# Side-chain substitutions in a minibinder against an HTH araC/xylS-type domain-containing protein

The target was an HTH araC/xylS-type domain-containing protein.

Target sequence: METILYIKNMVCDRCKMAVSQTLQQLALHPLNVELGEVRIEETIDDRQRETLRRRLEALGFELLDDKKQQTIEQIKAAIIKLIRYTDGDSHMNLSDYLADRLHSDYSLLSKLFSEVTGLTIERYYIMQRIERVKELIRYDQQSLTEIAHQMNYSSVAYLSSQFKSVTGMTPTQFKNLKENTRKNLDQV

Starting binder sequence: PNYQDELKRLEVLATFIRAARKKGDKKKAGRLERKLRAFLRWAKRNFSEEQYQAFLQQAKEELS

Computed backbone of the complex, before any changes:
Amino acid sequence: METILYIKNMVCDRCKMAVSQTLQQLALHPLNVELGEVRIEETIDDRQRETLRRRLEALGFELLDDKKQQTIEQIKAAIIKLIRYTDGDSHMNLSDYLADRLHSDYSLLSKLFSEVTGLTIERYYIMQRIERVKELIRYDQQSLTEIAHQMNYSSVAYLSSQFKSVTGMTPTQFKNLKENTRKNLDQV
Amino acid sequence: PNYQDELKRLEVLATFIRAARKKGDKKKAGRLERKLRAFLRWAKRNFSEEQYQAFLQQAKEELS
Repeated sequence: METILYIKNMVCDRCKMAVSQTLQQLALHPLNVELGEVRIEETIDDRQRETLRRRLEALGFELLDDKKQQTIEQIKAAIIKLIRYTDGDSHMNLSDYLADRLHSDYSLLSKLFSEVTGLTIERYYIMQRIERVKELIRYDQQSLTEIAHQMNYSSVAYLSSQFKSVTGMTPTQFKNLKENTRKNLDQV
Repeated sequence: PNYQDELKRLEVLATFIRAARKKGDKKKAGRLERKLRAFLRWAKRNFSEEQYQAFLQQAKEELS
């Protein structure tokens, strides 16, 4: 059963390596380390958590308390929910949506989010919209035009531009890579 | 469609309605409210009576 930890100031590769080494020294196994978030294989008790907090603090890192961690998780969850369950009214101000759902001032949410993740809320939103586009392409039930409409992009061209900005390739290139990968797995 | 997914769609729609009302955007609020009524008519046809009543209750709670 995995545990998710949020660590402030862990945004560079050397920082991520130092955190990973600290976890390994405590017999914890990092599964994923990115965006201020660390996933480990284990569950940890309060004593282990305090030991980890002290070791990270000695290295200049801050393990977020439960309240701040909950806020980050709530921001991420609210964004994913907005993306998956909006039917075409994407003109709502993202800040208004988050302020309403989290009952909190957007400037405070934005500050915390960027300090932890190294990303703006808006950039994270764009990245998550593209993750959803990837899922729809993998599902392979819709054309790119239909996906752009469902996701409320003004055009396929705009979708393609944003997709390339995030992933480094066009949606068509991504779709072709997916098809080739699927065929190779089937050949085994 | 999945009942739990439609509860989440209702939640998001209700949030948009609240935000439009708070800003005094009556035109947007009216359009979104028509979407809510259309959703509820669709839900009545596609879900059990118990589930439909749950959708009604959630809409009332979100927009009270």

All structures and effects on binding described here were computed, not measured, and reflect how a structure prediction model judged each interface.

## The Tyr85 patch and the binder's second helix

V12L, in the binder's first helix, was predicted to bind far worse than the starting design. Binder Val12 had rested against target Lys81 and Tyr85, whereas the leucine variant could not be placed on the target with confidence. Leucine is also hydrophobic, but it is longer and branches farther from the backbone, so a plausible inference is that it did not fit the space valine occupied. The starting design remained the running best.

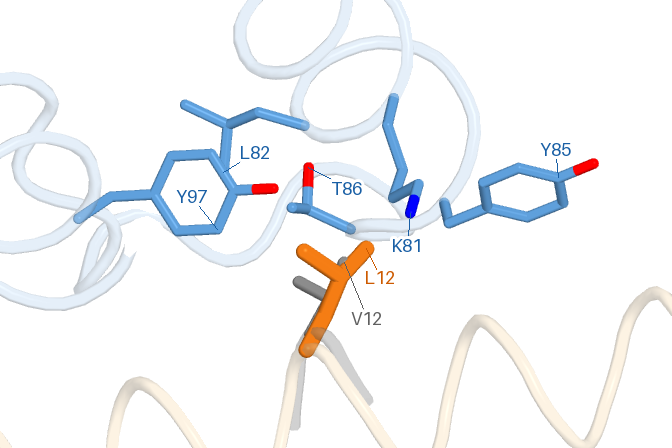
V12L is shown with target Lys81, Leu82, Tyr85, Thr86 and Tyr97, with the old side chain in gray, the new one in orange and target residues in blue. Here and below, any dashes link polar atoms that lie close in one sampled model; the text follows the consensus of the predictions, so the two can differ.

G30E, in the second helix, ranked about level with the running best and was not kept. Neither glycine nor glutamate made a lasting contact with the target, so the added negative charge apparently had little there to attract or repel.

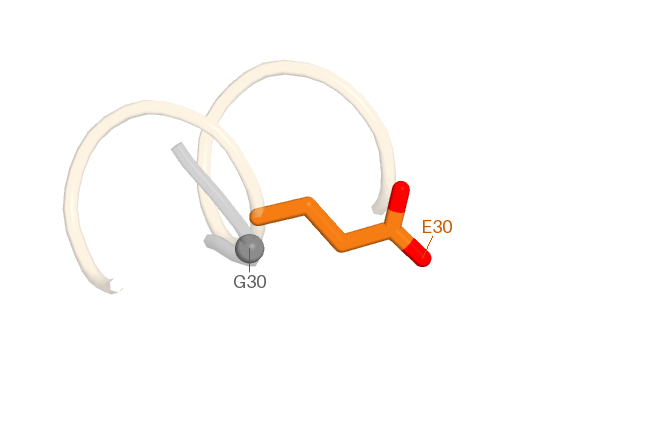
G30E is shown with no target residue near enough to be drawn.

With K8Y, in the first helix, the design was expected to be a stronger binder, and it became the running best. Binder Lys8 had touched target Tyr85, while Tyr8 lay against both Tyr85 and Lys81. Elsewhere, binder Thr15 gained contact with target Met92, binder Phe16 met target His91, and binder Lys35 formed a hydrogen bond to target Ser90. A neutral side chain may suit the neighborhood of the target's Lys81 better than another positive charge does.

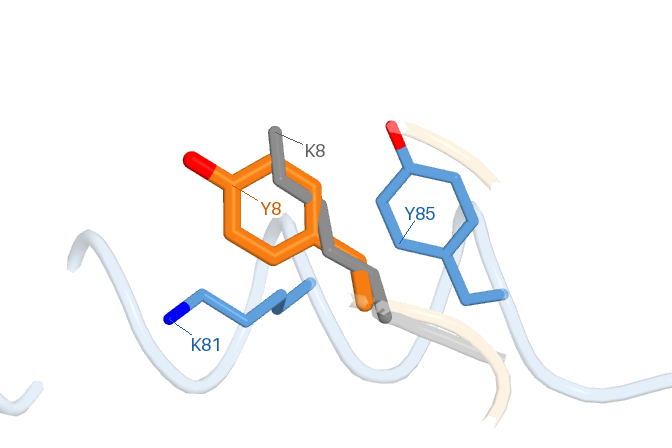
K8Y is shown beside target Lys81 and Tyr85.

Y8N left predicted binding essentially unchanged, and the running best kept its tyrosine. Binder Asn8 still reached target Lys81 and Tyr85, and it added a hydrogen bond to Tyr85. That a small amide could stand in for tyrosine suggests that an aromatic ring was not essential at this position.

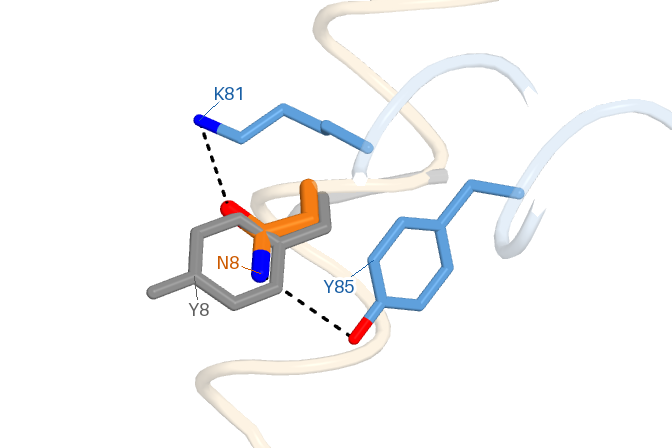
Y8N is shown beside target Lys81 and Tyr85.

## The charged site at target Asp100 and Arg101

R18K, farther along the first helix, ranked lower than the running best. Binder Arg18 had formed a salt bridge with target Asp100, despite lying near the positive charge of target Arg101. The lysine variant gave no reliable bound arrangement, so its contacts could not be read. Since lysine preserves the charge, arginine's longer reach or its broad, hydrogen-bonding guanidinium group may have mattered.

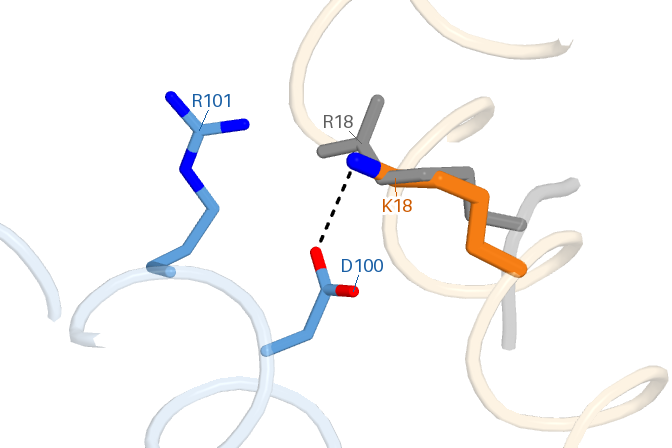
R18K is shown with target Asp100 and Arg101.

R18V was predicted to bind worse. The short, uncharged valine only grazed target Asp100, which formed a salt bridge with binder Lys22 instead. Binder Thr15 lost contact with target Arg101, binder Phe16 parted from target His91, and the hydrogen bond from binder Lys35 to target Ser90 disappeared. Neither the replacement bridge nor the removal of a like charge near Arg101 seems to have made up for these losses.

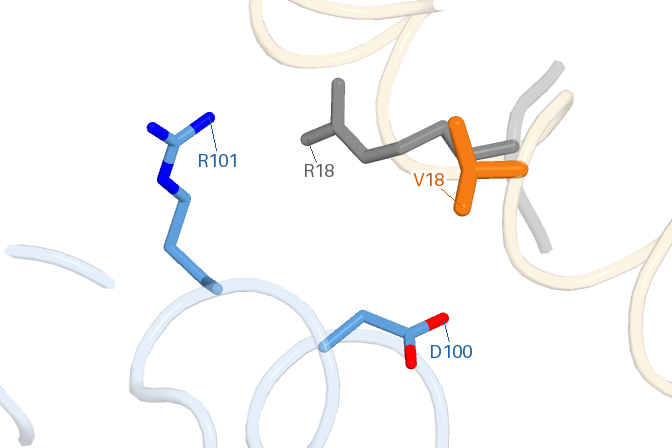
R18V is shown with target Asp100 and Arg101.

The R18Q variant was expected to be a weaker binder, so Arg18 stayed. Glutamine is polar but neutral, and it scarcely reached target Asp100. Binder Lys22 again bridged to that aspartate, while binder Val12 and Lys23 gained contact with target Tyr97 and Asp96, respectively. However, binder Thr15 lost target Met92, and binder Phe16 lost target Thr86 and Ser90. Together, the substitutions at position 18 suggest that this site favored both the charge and the shape of arginine.

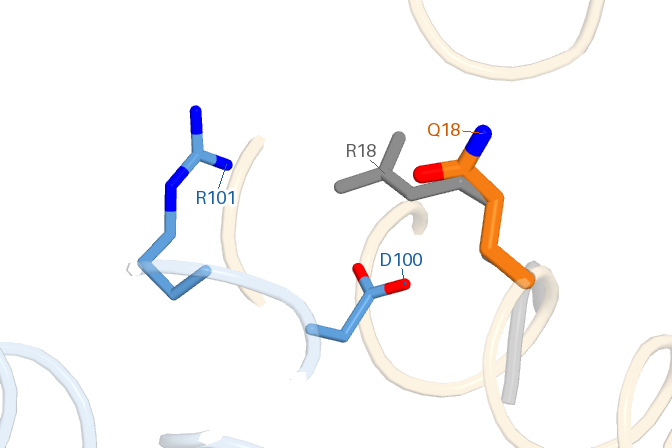
R18Q is shown with target Asp100 and Arg101.

## The N-terminal turns of the binder's first helix

R9I ranked far below the running best. Binder Arg9 had lain against target Tyr85, and with isoleucine in its place the model found no convincing way to dock the binder. Arginine can lay its long chain and flat, charged end along an aromatic ring. The shorter, branched isoleucine probably could not imitate this, although there were no trustworthy contacts to confirm it.

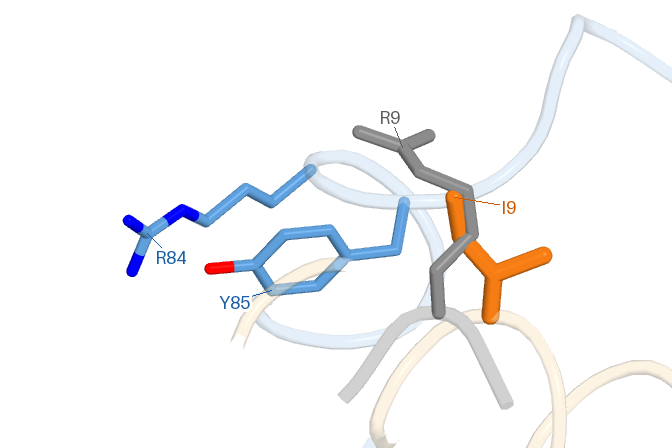
R9I is shown near target Arg84 and Tyr85.

L7R was predicted to bind better and joined K8Y in the running best. Neither Leu7 nor Arg7 of the binder touched the target consistently, so the contacts do not explain the gain. Arginine might tolerate solvent better than leucine, or be drawn from a distance toward target Glu34, but both ideas are conjecture.

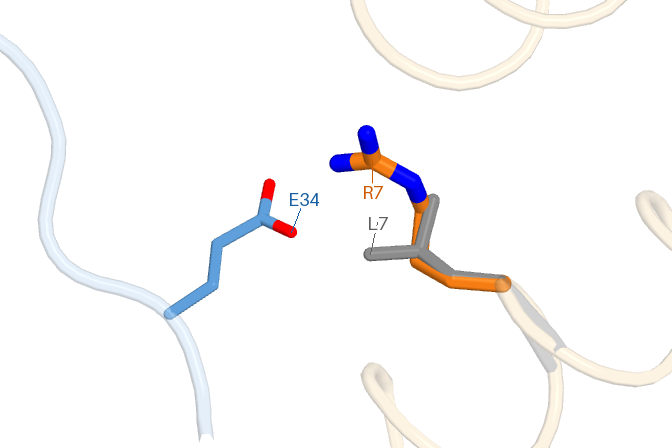
L7R is shown with target Glu34, with the old binder laid onto the new pose.

D5Y gave a variant that was expected to bind more weakly, and it was set aside. Binder Asp5 had both touched target Tyr85 and formed a hydrogen bond with it. Tyr5 kept the contact without the hydrogen bond, while binder Val12 gained contact with target Thr86. A well-placed hydrogen bond was apparently worth more here than a larger surface.

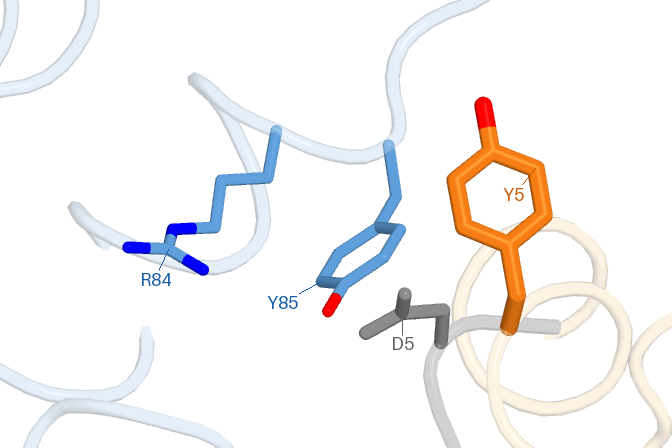
D5Y is shown near target Arg84 and Tyr85.

## The surface around target Met92

A19V, in the first helix, ranked higher and was carried forward with L7R+K8Y as the running best. Binder Ala19 had reached only target Met92, whereas Val19 also settled against Asp96 and Asp100. Nearby, binder Arg18 came to rest against target Asp100 and binder Lys22 formed a salt bridge with it, though binder Thr15 lost contact with target Met92. Valine's extra methyl groups probably filled space that alanine had left open, which may have steadied the neighboring charge pairs.

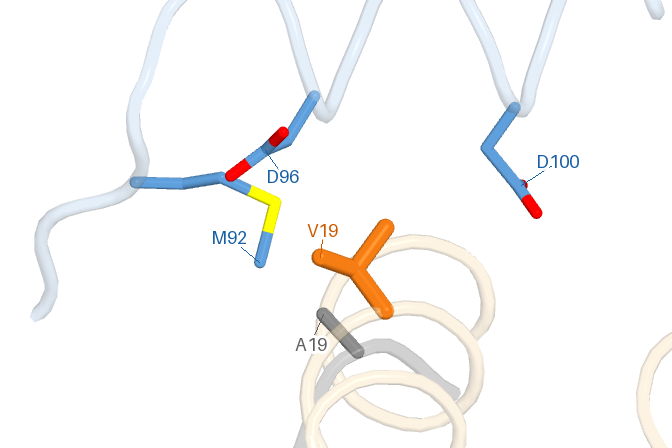
A19V is shown with target Met92, Asp96 and Asp100.

## Target Lys81 and the neighboring strand

The E11L variant was predicted to bind worse than the running best. Binder Glu11, in the first helix, had lain against target Lys81 and Arg101 and formed salt bridges with both, although it was also close to the negative charge of target Glu34. Leucine retained only a contact with Arg101. The attraction to the basic residues seems to have outweighed any repulsion from the acidic one.

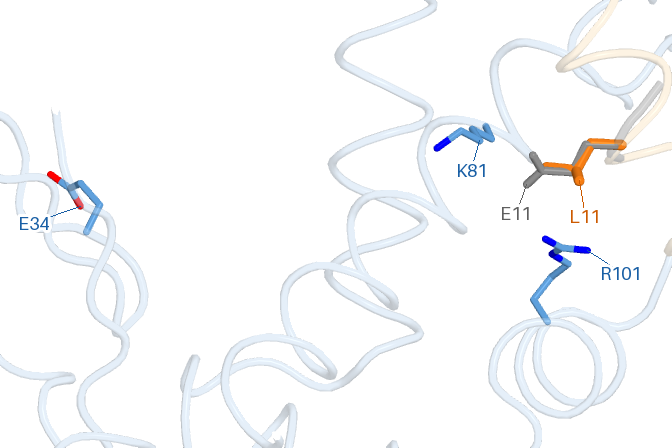
E11L is shown among target Glu34, Lys81 and Arg101.

Y8M ranked lower, leaving tyrosine in place. In the running best at this stage, binder Tyr8 touched target Leu35, Lys81 and Tyr85 and formed a hydrogen bond to the Leu35 backbone. Methionine held on to Lys81 and Tyr85 but lost Leu35 altogether, and binder Glu11 no longer nestled against target Lys81. Given that asparagine had matched tyrosine in an earlier background, position 8 may favor a neutral side chain that hydrogen-bonds readily over a charged or simply hydrophobic one.

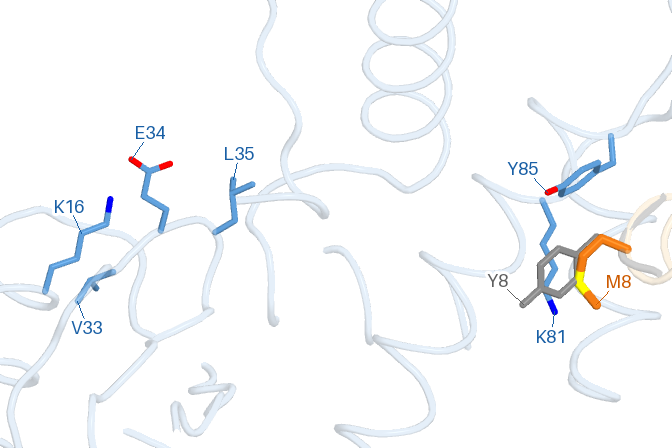
Y8M is shown with target Lys16, Val33, Glu34, Leu35, Lys81 and Tyr85.

V12E was expected to be a far weaker binder and was not retained. Binder Val12 had been seated among target Lys81, Leu82 and Tyr85. Glutamate lost Leu82, but gained a hydrogen bond to target Tyr97 and a salt bridge to target Arg101. Meanwhile, binder Glu62 lost its own bridge to Arg101, and binder Glu11 lost its close fit against target Lys81. The new polar bonds probably could not repay the cost of putting a charge in a largely nonpolar site. Read alongside V12L, this points to a need for a side chain that is both compact and hydrophobic.

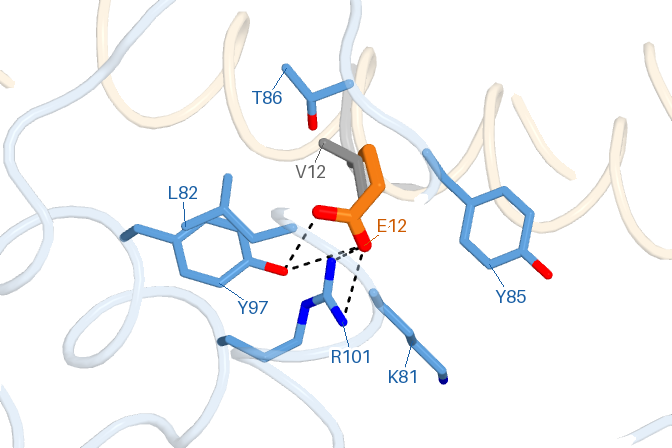
V12E is shown with target Lys81, Leu82, Tyr85, Thr86, Tyr97 and Arg101.

Q4W, near the start of the first helix, made no appreciable difference to the ranking, and the running best stood. Binder Gln4 had only brushed target Lys16 and Val33, while Trp4 leaned on target Asn32. This position seems to lie at the rim of the interface, where a large ring added little.

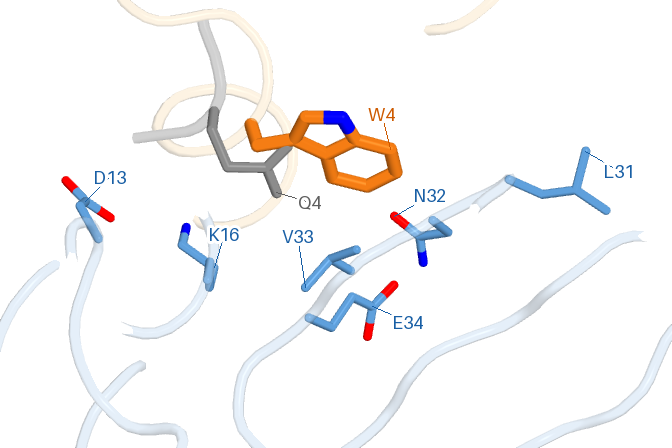
Q4W is shown with target Asp13, Lys16, Leu31, Asn32, Val33 and Glu34.

## The interface as a whole

The best design overall carried L7R+K8Y+A19V. It ranked far higher than the starting design, and its interface was predicted with confidence.

Final binder sequence: PNYQDERYRLEVLATFIRVARKKGDKKKAGRLERKLRAFLRWAKRNFSEEQYQAFLQQAKEELS

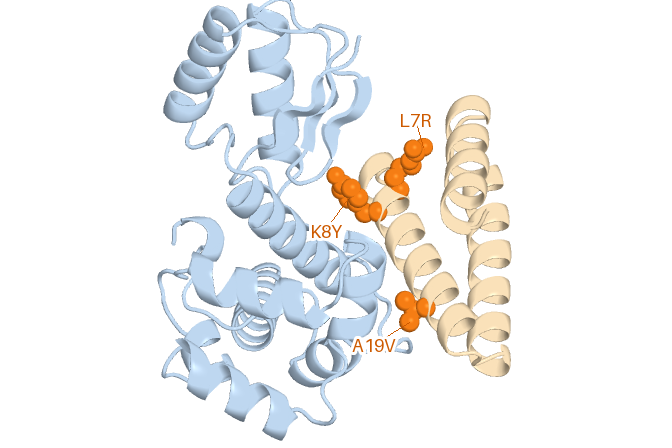
The whole final complex is shown with the target in pale blue, the binder in pale orange and the side chains of L7R+K8Y+A19V as orange spheres.

The predictions favored a binder whose first helix carried a closely fitted hydrophobic center. That meant a compact valine at position 12 against target Lys81, Leu82 and Tyr85, and valine over alanine at position 19 beside target Met92. Between them, binder Phe16 contacted target Leu82, Thr86, Ser90, Met92 and Tyr97, and binder Thr15 formed a hydrogen bond to target Arg101, though neither position was varied. Around target Tyr85, the preferred binder residues were a hydrogen-bonding aspartate at position 5, a neutral polar residue such as tyrosine or asparagine at position 8, and arginine at position 9. Arginine also outranked leucine at position 7, for reasons the contacts did not reveal.

Around this center, the predictions favored complementary charges, with binder Glu11 facing target Lys81 and Arg101, and binder Arg18 facing target Asp100. Further salt bridges, untested by substitution, joined binder Lys22, Lys23 and Lys35 to target aspartates, and binder Glu62 to target Arg101. Binder positions 4 and 30 were indifferent to the substitutions tried. The predictions argued most strongly against a longer or charged side chain at position 12 and against isoleucine at position 9. They also argued against trading the polar interactions at positions 5, 8 and 11 for nonpolar contact, and against replacing Arg18, even with lysine.